# Designing a minibinder against 8-oxo-dGTP diphosphatase

The starting design is an 83-residue helical minibinder that rests its second and third helices against 8-oxo-dGTP diphosphatase from Desulfovibrionaceae.

Target sequence: MLHHNEYTNPLNVVCGILWRNERFLATQRPVNQSHAGYWEFPGGKVELGETLHIALKRELKEELGTTIFSPTFYCKINHNYGVTPLLIHFFQITVFEGEPTPLEGQTLSWITPKEANNLQFLEADKFLLQQLQQR

Starting design: RRRRSAEEEEEELEEEGSSPLAQLYREVRALFHAILERMDRQVERARANGDEEEARRIQERMARLLEILREMLEELRRRIAAE

Structure prediction before any mutation:
């Protein structure tokens, strides 16, 4: 039996699905980034020593100036953008304070799951969008 | 841009610190956030114990508190803007 190479451990990412009525918040990458113009969910990498909830609260505060409460786990998705596999944890959020503000140059839009079909989302988000559209 | 004197800077700081409505805004927001953070921990504990019904009940109360906070902060912002 060949030994498995442990150098390819997945990178943990957290993302928030912020709901306002029947609309969730989507963010568009600015023109000076990879995948410029693509839409995604706010979030980011889990740092050393953080729980998923701590990372999610930190990322949403940094990116949007929003304080979130009681996030609810929704789903986990494996995705590869190359040599480093990602493990993306999606949380639904209906309890938050502070109007989301584009603090990192992104464009914000509140859209329904159906409206998301008209926007180009990152490949990693397409399975999630299909799940949200079945609601 | 005009260079400001130390006297003008001190006066601006005193005016900002003497705004009772702005202070109330900050205090109300901070109080509600402290309450909501405590309730957030209660939701986490309820979920850890497998009590999803309790977690839902707490979340519903948190949503009502946030609605109240939003209305209060909106009113305070209007009054501050009218100063």
């Amino acid at each position: 039996m060949l030994h498995h190479n442990e150098y390819t451990n997945p990178l943990n990412v957290v993302c928030g699905i912020l709901w306002r009525n029947e609309r969730f918040l989507a963010t568009q990458r600015p023109v000076n980034q990879s995948h410029a113009g693509y839409w995604e969910f706010p979030g980011g990498k889990v740092e050393l020593g953080e729980t998923l909830h701590i990372a999610l609260k930190r990322e949403l505060k940094e990116e949007l100036g929003t304080t979130i409460f009681s996030p609810t786990f929704y789903c986990k998705i494996n995705h590869n953008y190359g040599v480093t596999p990602l493990l993306i944890h999606f949380f639904q959020i209906t309890v938050f304070e502070g109007e989301p503000t584009p603090l990192e140059g992104q464009t914000l839009s509140w859209i329904t799951p159906k409206e998301a079909n008209n926007l180009q989302f990152l490949e990693a988000d397409k399975f999630l969008l299909q799940q949200l559209q079945q609601r | 841009r005009r260079r400001r004197s130390a006297e003008e800077e001190e006066e601006e700081l005193e005016e900002e610190g003497s705004s009772p409505l702005a202070q109330l805004y900050r205090e109300v927001r901070a109080l509600f956030h402290a309450i909501l953070e405590r309730m957030d921990r209660q939701v986490e504990r309820a979920r850890a114990n497998g009590d999803e019904e309790e977690a839902r009940r707490i979340q519903e109360r948190m949503a009502r508190l946030l609605e109240i906070l939003r209305e209060m902060l909106e009113e305070l912002r209007r009054r501050i803007a009218a100063e």

Helix 2 lays L36 and E37 against the target's F69, while R29 and D40 form salt bridges with the target's E97 and K57. Helix 3 sets Q59, M62, L66 and L69 along the target's S70 and its V95–E97 strand. All structures and binding outcomes here are computed, not measured. Substitutions are always in the binder, and each trial is compared with the running best.

1. What do R3L, R4I and Q59H do to the starting design? Prediction: the modelled interaction gets stronger, and all three are kept. Positions 3 and 4 lie in a loop with no lasting target contact. On helix 3, Q59 hydrogen-bonds to the target's S70; H59 gives up the backbone bond but keeps a bond to that residue, adds one to target T94 and packs against target V95. A ring that can both pack and hydrogen-bond plausibly suits this spot, though its effect is not isolated.

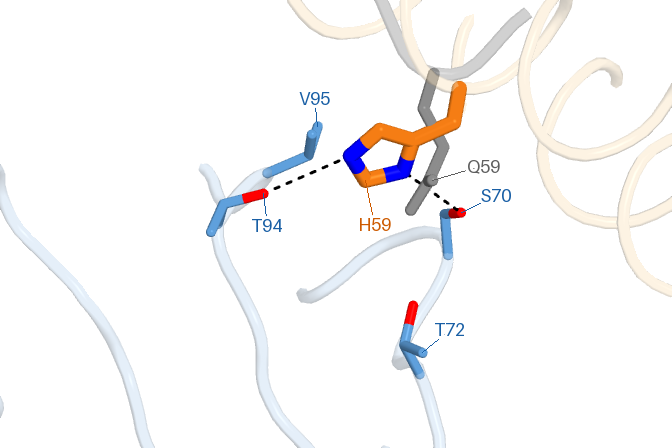
Q59H beside target S70, T72, T94 and V95, with the old side chain gray, the new one orange and target residues blue. Dashes in these pictures mark polar contacts in a single prediction; the text follows the consensus of the predictions, so the two can differ.

2. How about R1V and S5N? Prediction: binding is essentially unchanged, so the running best stays. Neither loop position holds on to the target before or after.

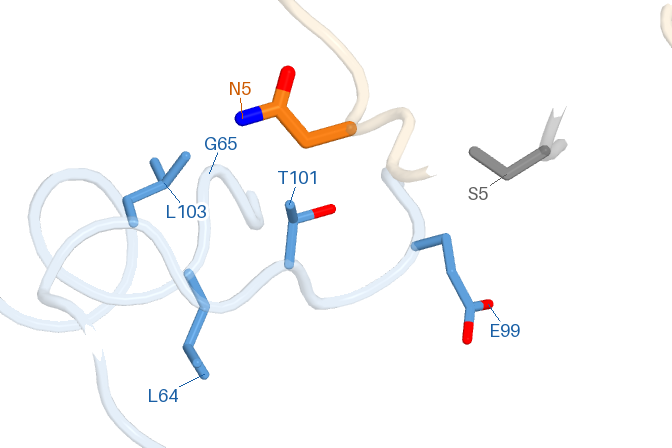
S5N with target L64, G65, E99, T101 and L103, the old binder laid onto the new pose.

3. What happens with E10K, R29E, R47Q and L73E? Prediction: the effect is strongly negative, with no reliable pose. E10K removes a like charge near the target's E97, but R29E and L73E put new acids near it, the former replacing a salt bridge. R47Q also shortens a side chain that hydrogen-bonds to target P71 and T72. Charge repulsion is a likely contributor.

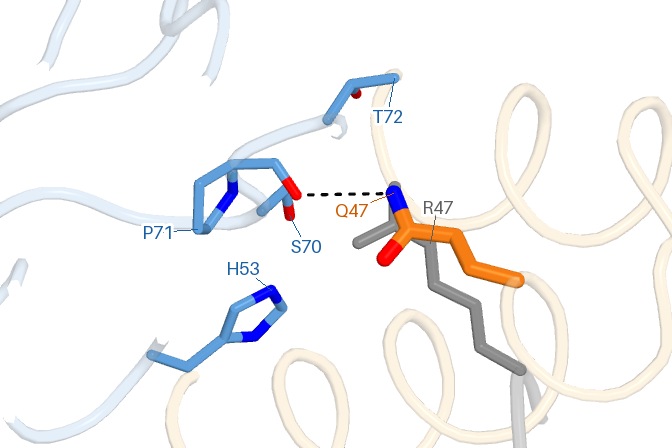
R47Q with target H53, S70, P71 and T72.

4. How does the design take E10K, R29W, H33N and D40E? Prediction: it is expected to be a much weaker binder, and its placement becomes uncertain. R29 and H33 both grip the target's E97; tryptophan cannot make a salt bridge, and asparagine offers less packing surface than histidine. D40E lengthens the acid facing target K57. The blame cannot be divided among them.

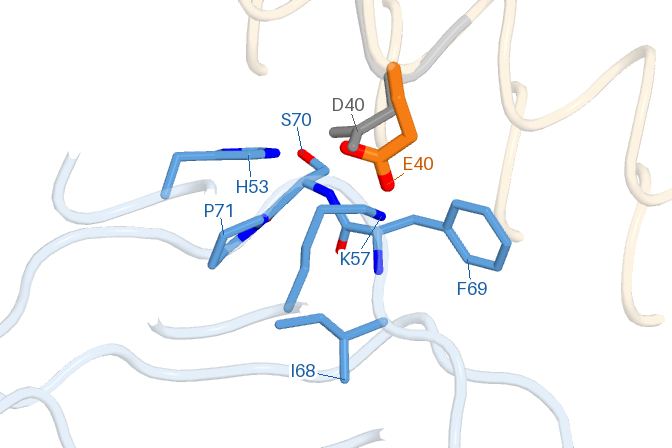
D40E with target H53, K57 and I68–P71, the variant laid onto the earlier design's pose.

5. What follows from R29S, D40S, V43W and L69R? Prediction: binding is sharply reduced, and no dependable pose emerges. The serines remove the charges that pair with target E97 and K57, which may be enough to explain it. Tryptophan also adds bulk where V43 only grazes target S70, and arginine replaces a leucine packed against target E97.

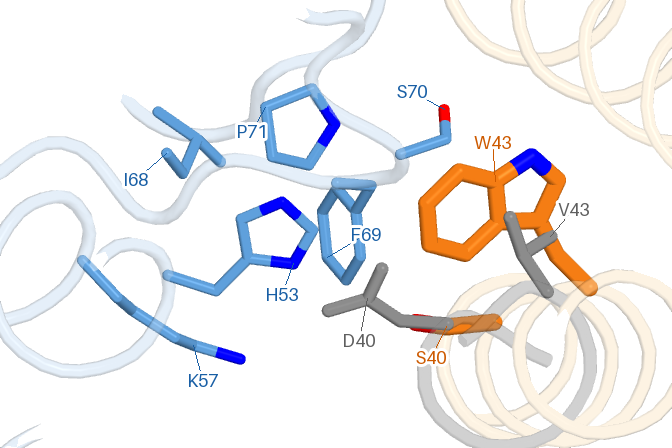
D40S and V43W with target H53, K57 and I68–P71.

6. And E44R, R47E, H59L and L69D? Prediction: the set is computed to be highly unfavorable, leaving the pose unresolved. Charges flip at E44, which touches target H53, and at R47, which bonds to target P71 and T72. Leucine cannot make H59's hydrogen bonds, and aspartate at 69 could repel the target's E97.

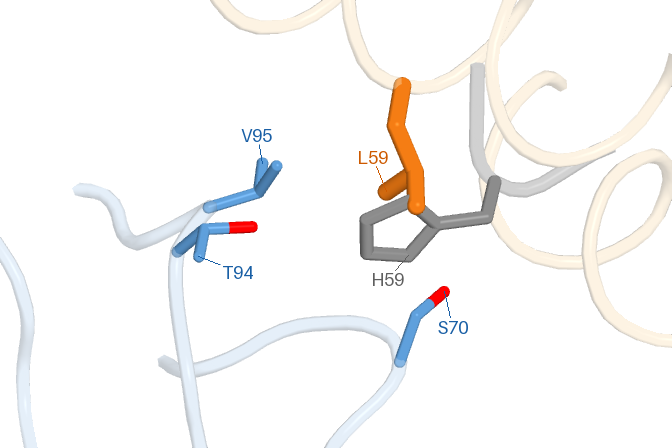
H59L with target S70, T94 and V95.

7. What do S5N and A63E bring? Prediction: binding is improved, and both join the running best. On helix 3, A63 only brushes the target's V95, whereas the longer E63 accepts a hydrogen bond from target T94. The binder's E10 also no longer sits close to target E97. Since N5 still makes no lasting contact and was part of the neutral pair in trial 2, A63E is the likelier cause.

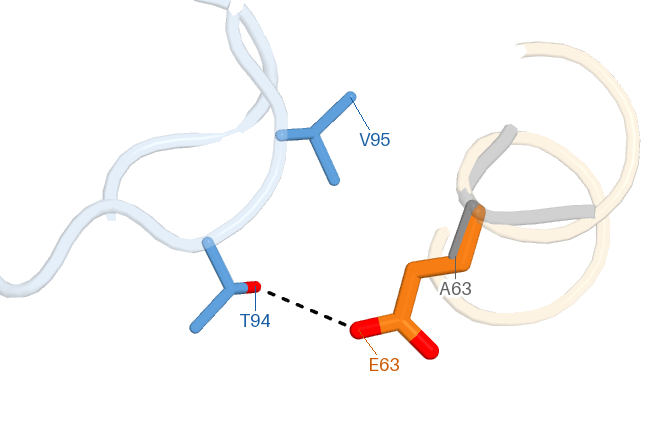
A63E with target T94 and V95.

8. What is the effect of A6Q, L36F and L73K? Prediction: the modelled interaction gets weaker, and none is kept. Position 6 stays off the interface. F36 packs on target F69, as leucine does, and also reaches target E97, while K73 loses L73's light touch on that glutamate. Elsewhere, R29 loses its salt bridge, R47 its bond to target T72 and L66 its packing on target F96, which may outweigh the new contact.

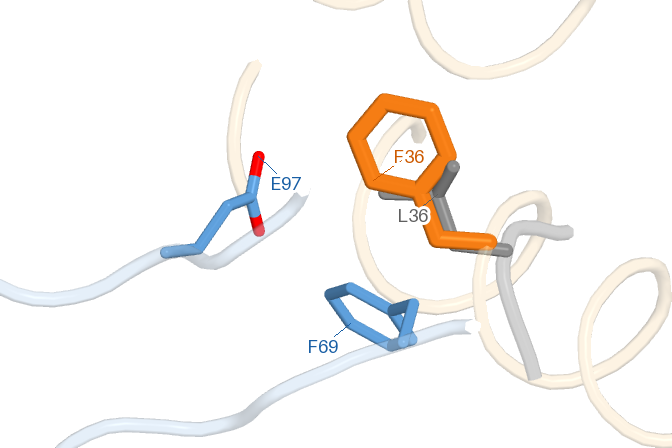
L36F with target F69 and E97.

9. Where do E44T and L73P lead? Prediction: the result is a far weaker expected binder. The shorter T44 scarcely reaches target H53, which E44 packs against, and P73 loses a marginal contact with target E97. These losses seem small for such a drop. Proline lacks a backbone NH, so it may also disturb helix 3.

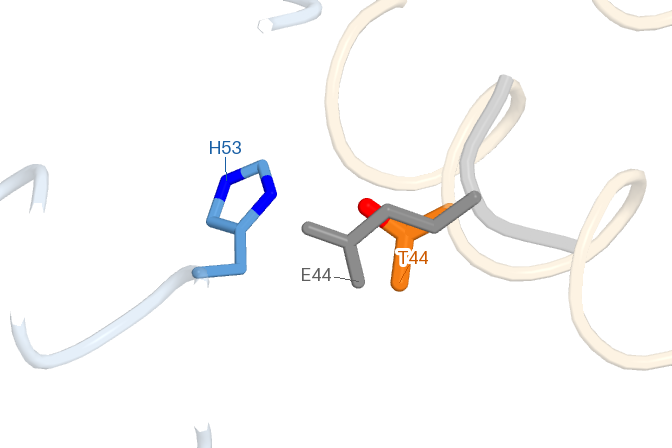
E44T with target H53.

10. What about R29K, H33F, E44K and R70A? Prediction: the effect is heavily negative, and the binder finds no trustworthy pose. Lysine preserves the charge at 29, but phenylalanine cannot supply H33's hydrogen bond to target E97, nor alanine R70's bond to the backbone of target F96. E44K reverses the charge beside target H53. Lost hydrogen bonds are one plausible explanation.

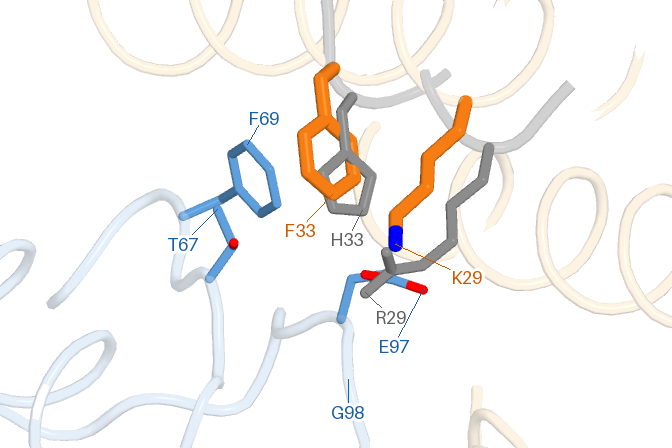
H33F and R29K with target T67, F69, E97 and G98.

11. How do E27R and L36F fare? Prediction: binding stays about level, and the running best stands. Position 27 does not engage the target, and F36 takes over leucine's packing on target F69. R47 and L66 shed some contacts at little apparent cost. The aromatic ring looks tolerated, with no clear advantage.

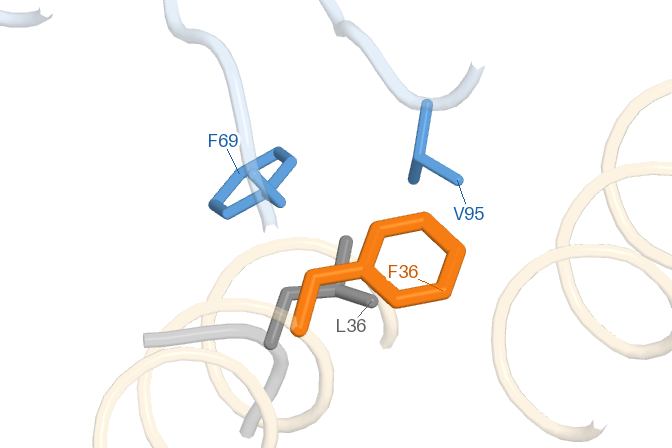
L36F with target F69 and V95.

12. What comes of L36I, E44K, E63D and L73V? Prediction: binding is greatly reduced, with no settled pose. Isoleucine reshapes the surface facing target F69, lysine flips the charge by target H53, and aspartate may be too short for E63's bond to target T94. Isoleucine and valine also favor helices less than leucine does. Any of these could contribute.

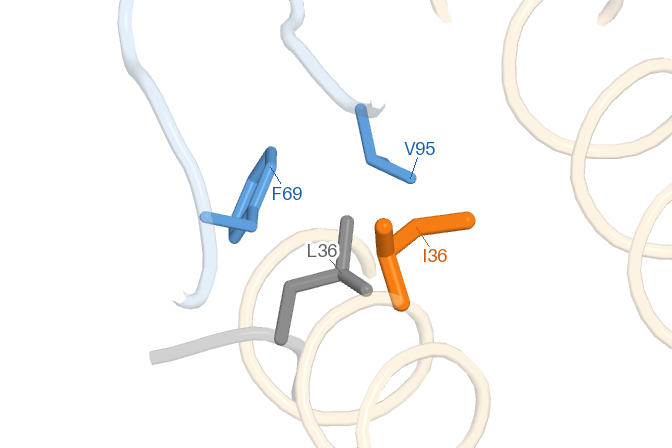
L36I with target F69 and V95.

13. What do D40E and L73K do as a pair? Prediction: they are computed to be very unfavorable. E40 keeps the salt bridge to target K57, the packing on target F69 and the bond to target S70's backbone, while trading a hydrogen bond to target H53 for packing on S70. K73 makes no lasting contact. The binder's E37 loses its own bridge to K57, and E44 its packing on H53. The contacts do not readily explain so large a decline.

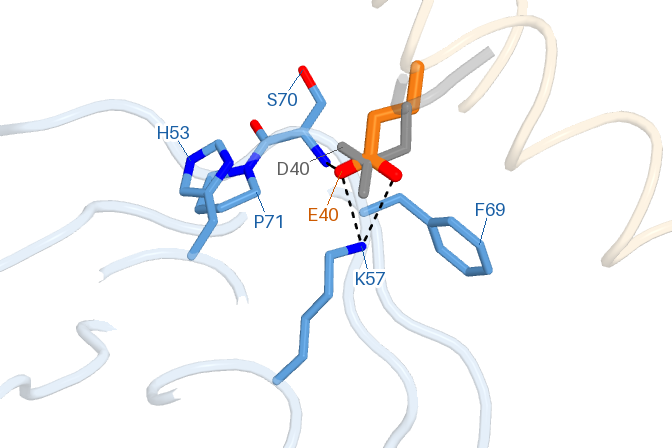
D40E with target H53, K57, F69, S70 and P71.

14. What happens when A6Q, L36F, D40E and N49R are combined? Prediction: the design is expected to be a stronger binder, and all four carry forward. Q6 and R49 stay clear of the target, while F36 and E40 both pack on target F69. E40 makes the same contacts as in trial 13, and E37 and E44 suffer the same losses; R47 also loses its bond to target P71. No single substitution can be credited, but the contrast casts suspicion on L73K in trials 8 and 13.

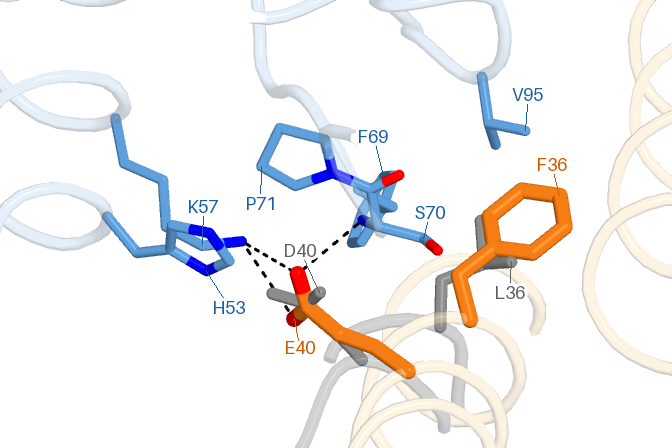
D40E and L36F with target H53, K57, F69, S70, P71 and V95.

15. How does the design respond to Q6L, E37D, E40K and L69R? Prediction: the modelled interaction gets much weaker, and the binder shifts to another pose. Position 6 remains out of contact. Positions 37 and 40 leave target F69, and 69 leaves target E97. Lysine at 40 replaces the partner of target K57 with a like charge, a probable reason for the move.

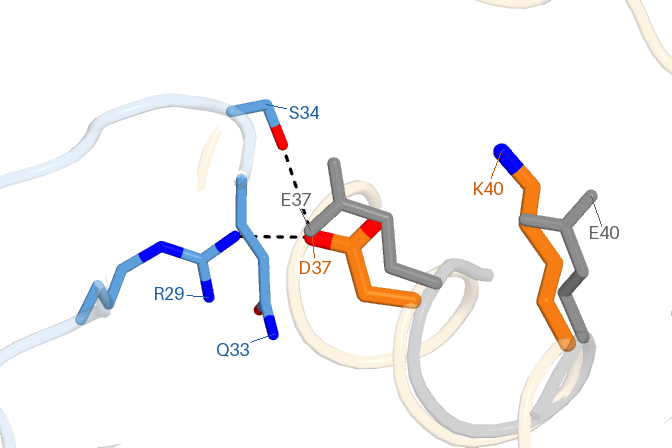
E40K and E37D with the target's R29, Q33 and S34, the old binder laid onto the new pose.

16. What about R29S, E37R, R47K and R70S? Prediction: the effect is severely negative, and no pose is convincing. Serine cannot replace R29's salt bridge to target E97 and is probably too short for R70's bond to target F96. E37R puts a positive charge by target F69, near K57. R47K may matter less, since R47 now only skims the target.

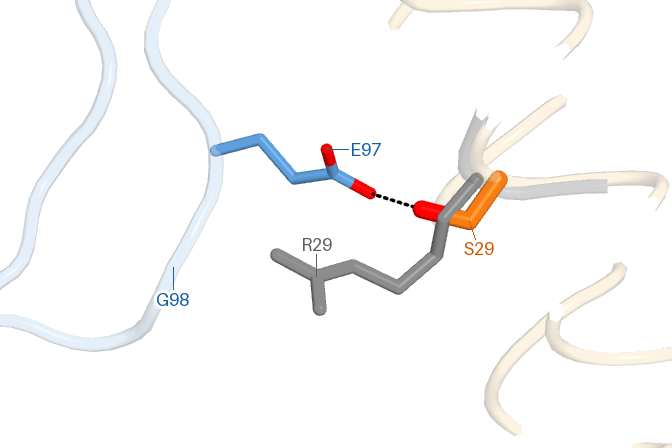
R29S with target E97 and G98.

17. What do E15R and R61E change? Prediction: binding is steeply reduced, and the pose changes. Neither the loop residue E15 nor R61 on helix 3 holds the target in the running best. R15 stays unengaged, while E61 forms a salt bridge with target K45 in the new pose. The lost contacts cannot be traced directly to either position; altered surface charge may be responsible.

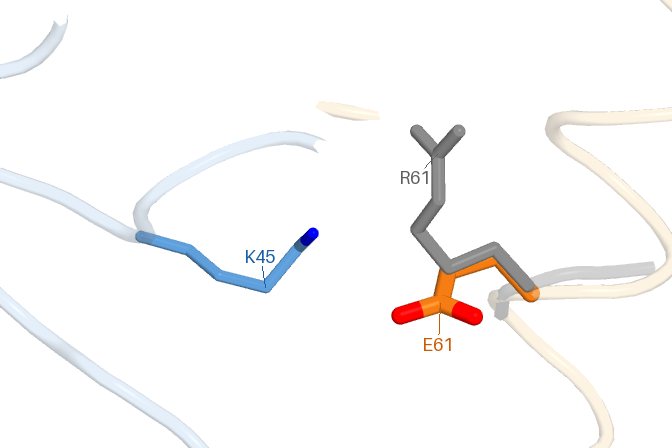
R61E with target K45, the old binder laid onto the new pose.

The overall best is the design from trial 14, carrying R3L, R4I, S5N, A6Q, L36F, D40E, N49R, Q59H and A63E. Its predicted binding is far better than the start's, and its interface is modelled with confidence.

Final design: RRLINQEEEEEELEEEGSSPLAQLYREVRALFHAIFERMERQVERARARGDEEEARRIHERMERLLEILREMLEELRRRIAAE

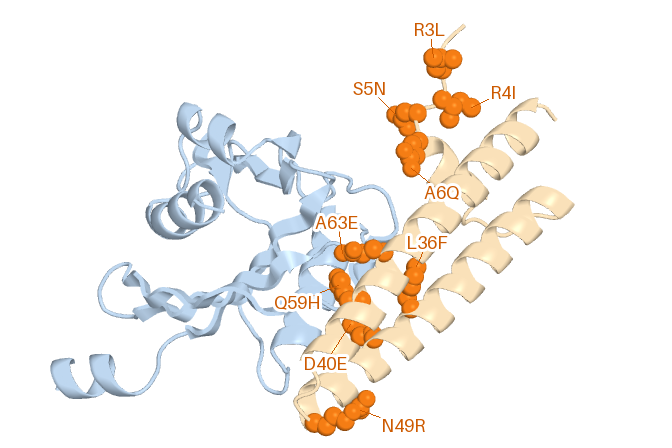
The whole final complex, with the target pale blue, the binder pale orange and side chains that differ from the start as orange spheres.

For this target, the predictions favor a hydrophobic core edged with polar partners. On helix 2, that means leucine or phenylalanine at 36 and glutamate at 37 against target F69, an acid at 40 for target K57 and the S70 backbone, and R29 and H33 for target E97. On helix 3, they favor histidine at 59 and glutamate at 63 to hydrogen-bond with target T94, hydrophobic M62, L66 and L69 along target S70 and V95–E97, and R70 to reach the backbone of target F96.

They argue against acids near target E97, a positive charge at 40, and giving up these hydrogen bonds. L73 is best left alone, since every variant replacing it has weaker predicted binding, and even charge swaps off the interface deserve caution. Because substitutions always come in groups here, these preferences are inferences from the overall pattern.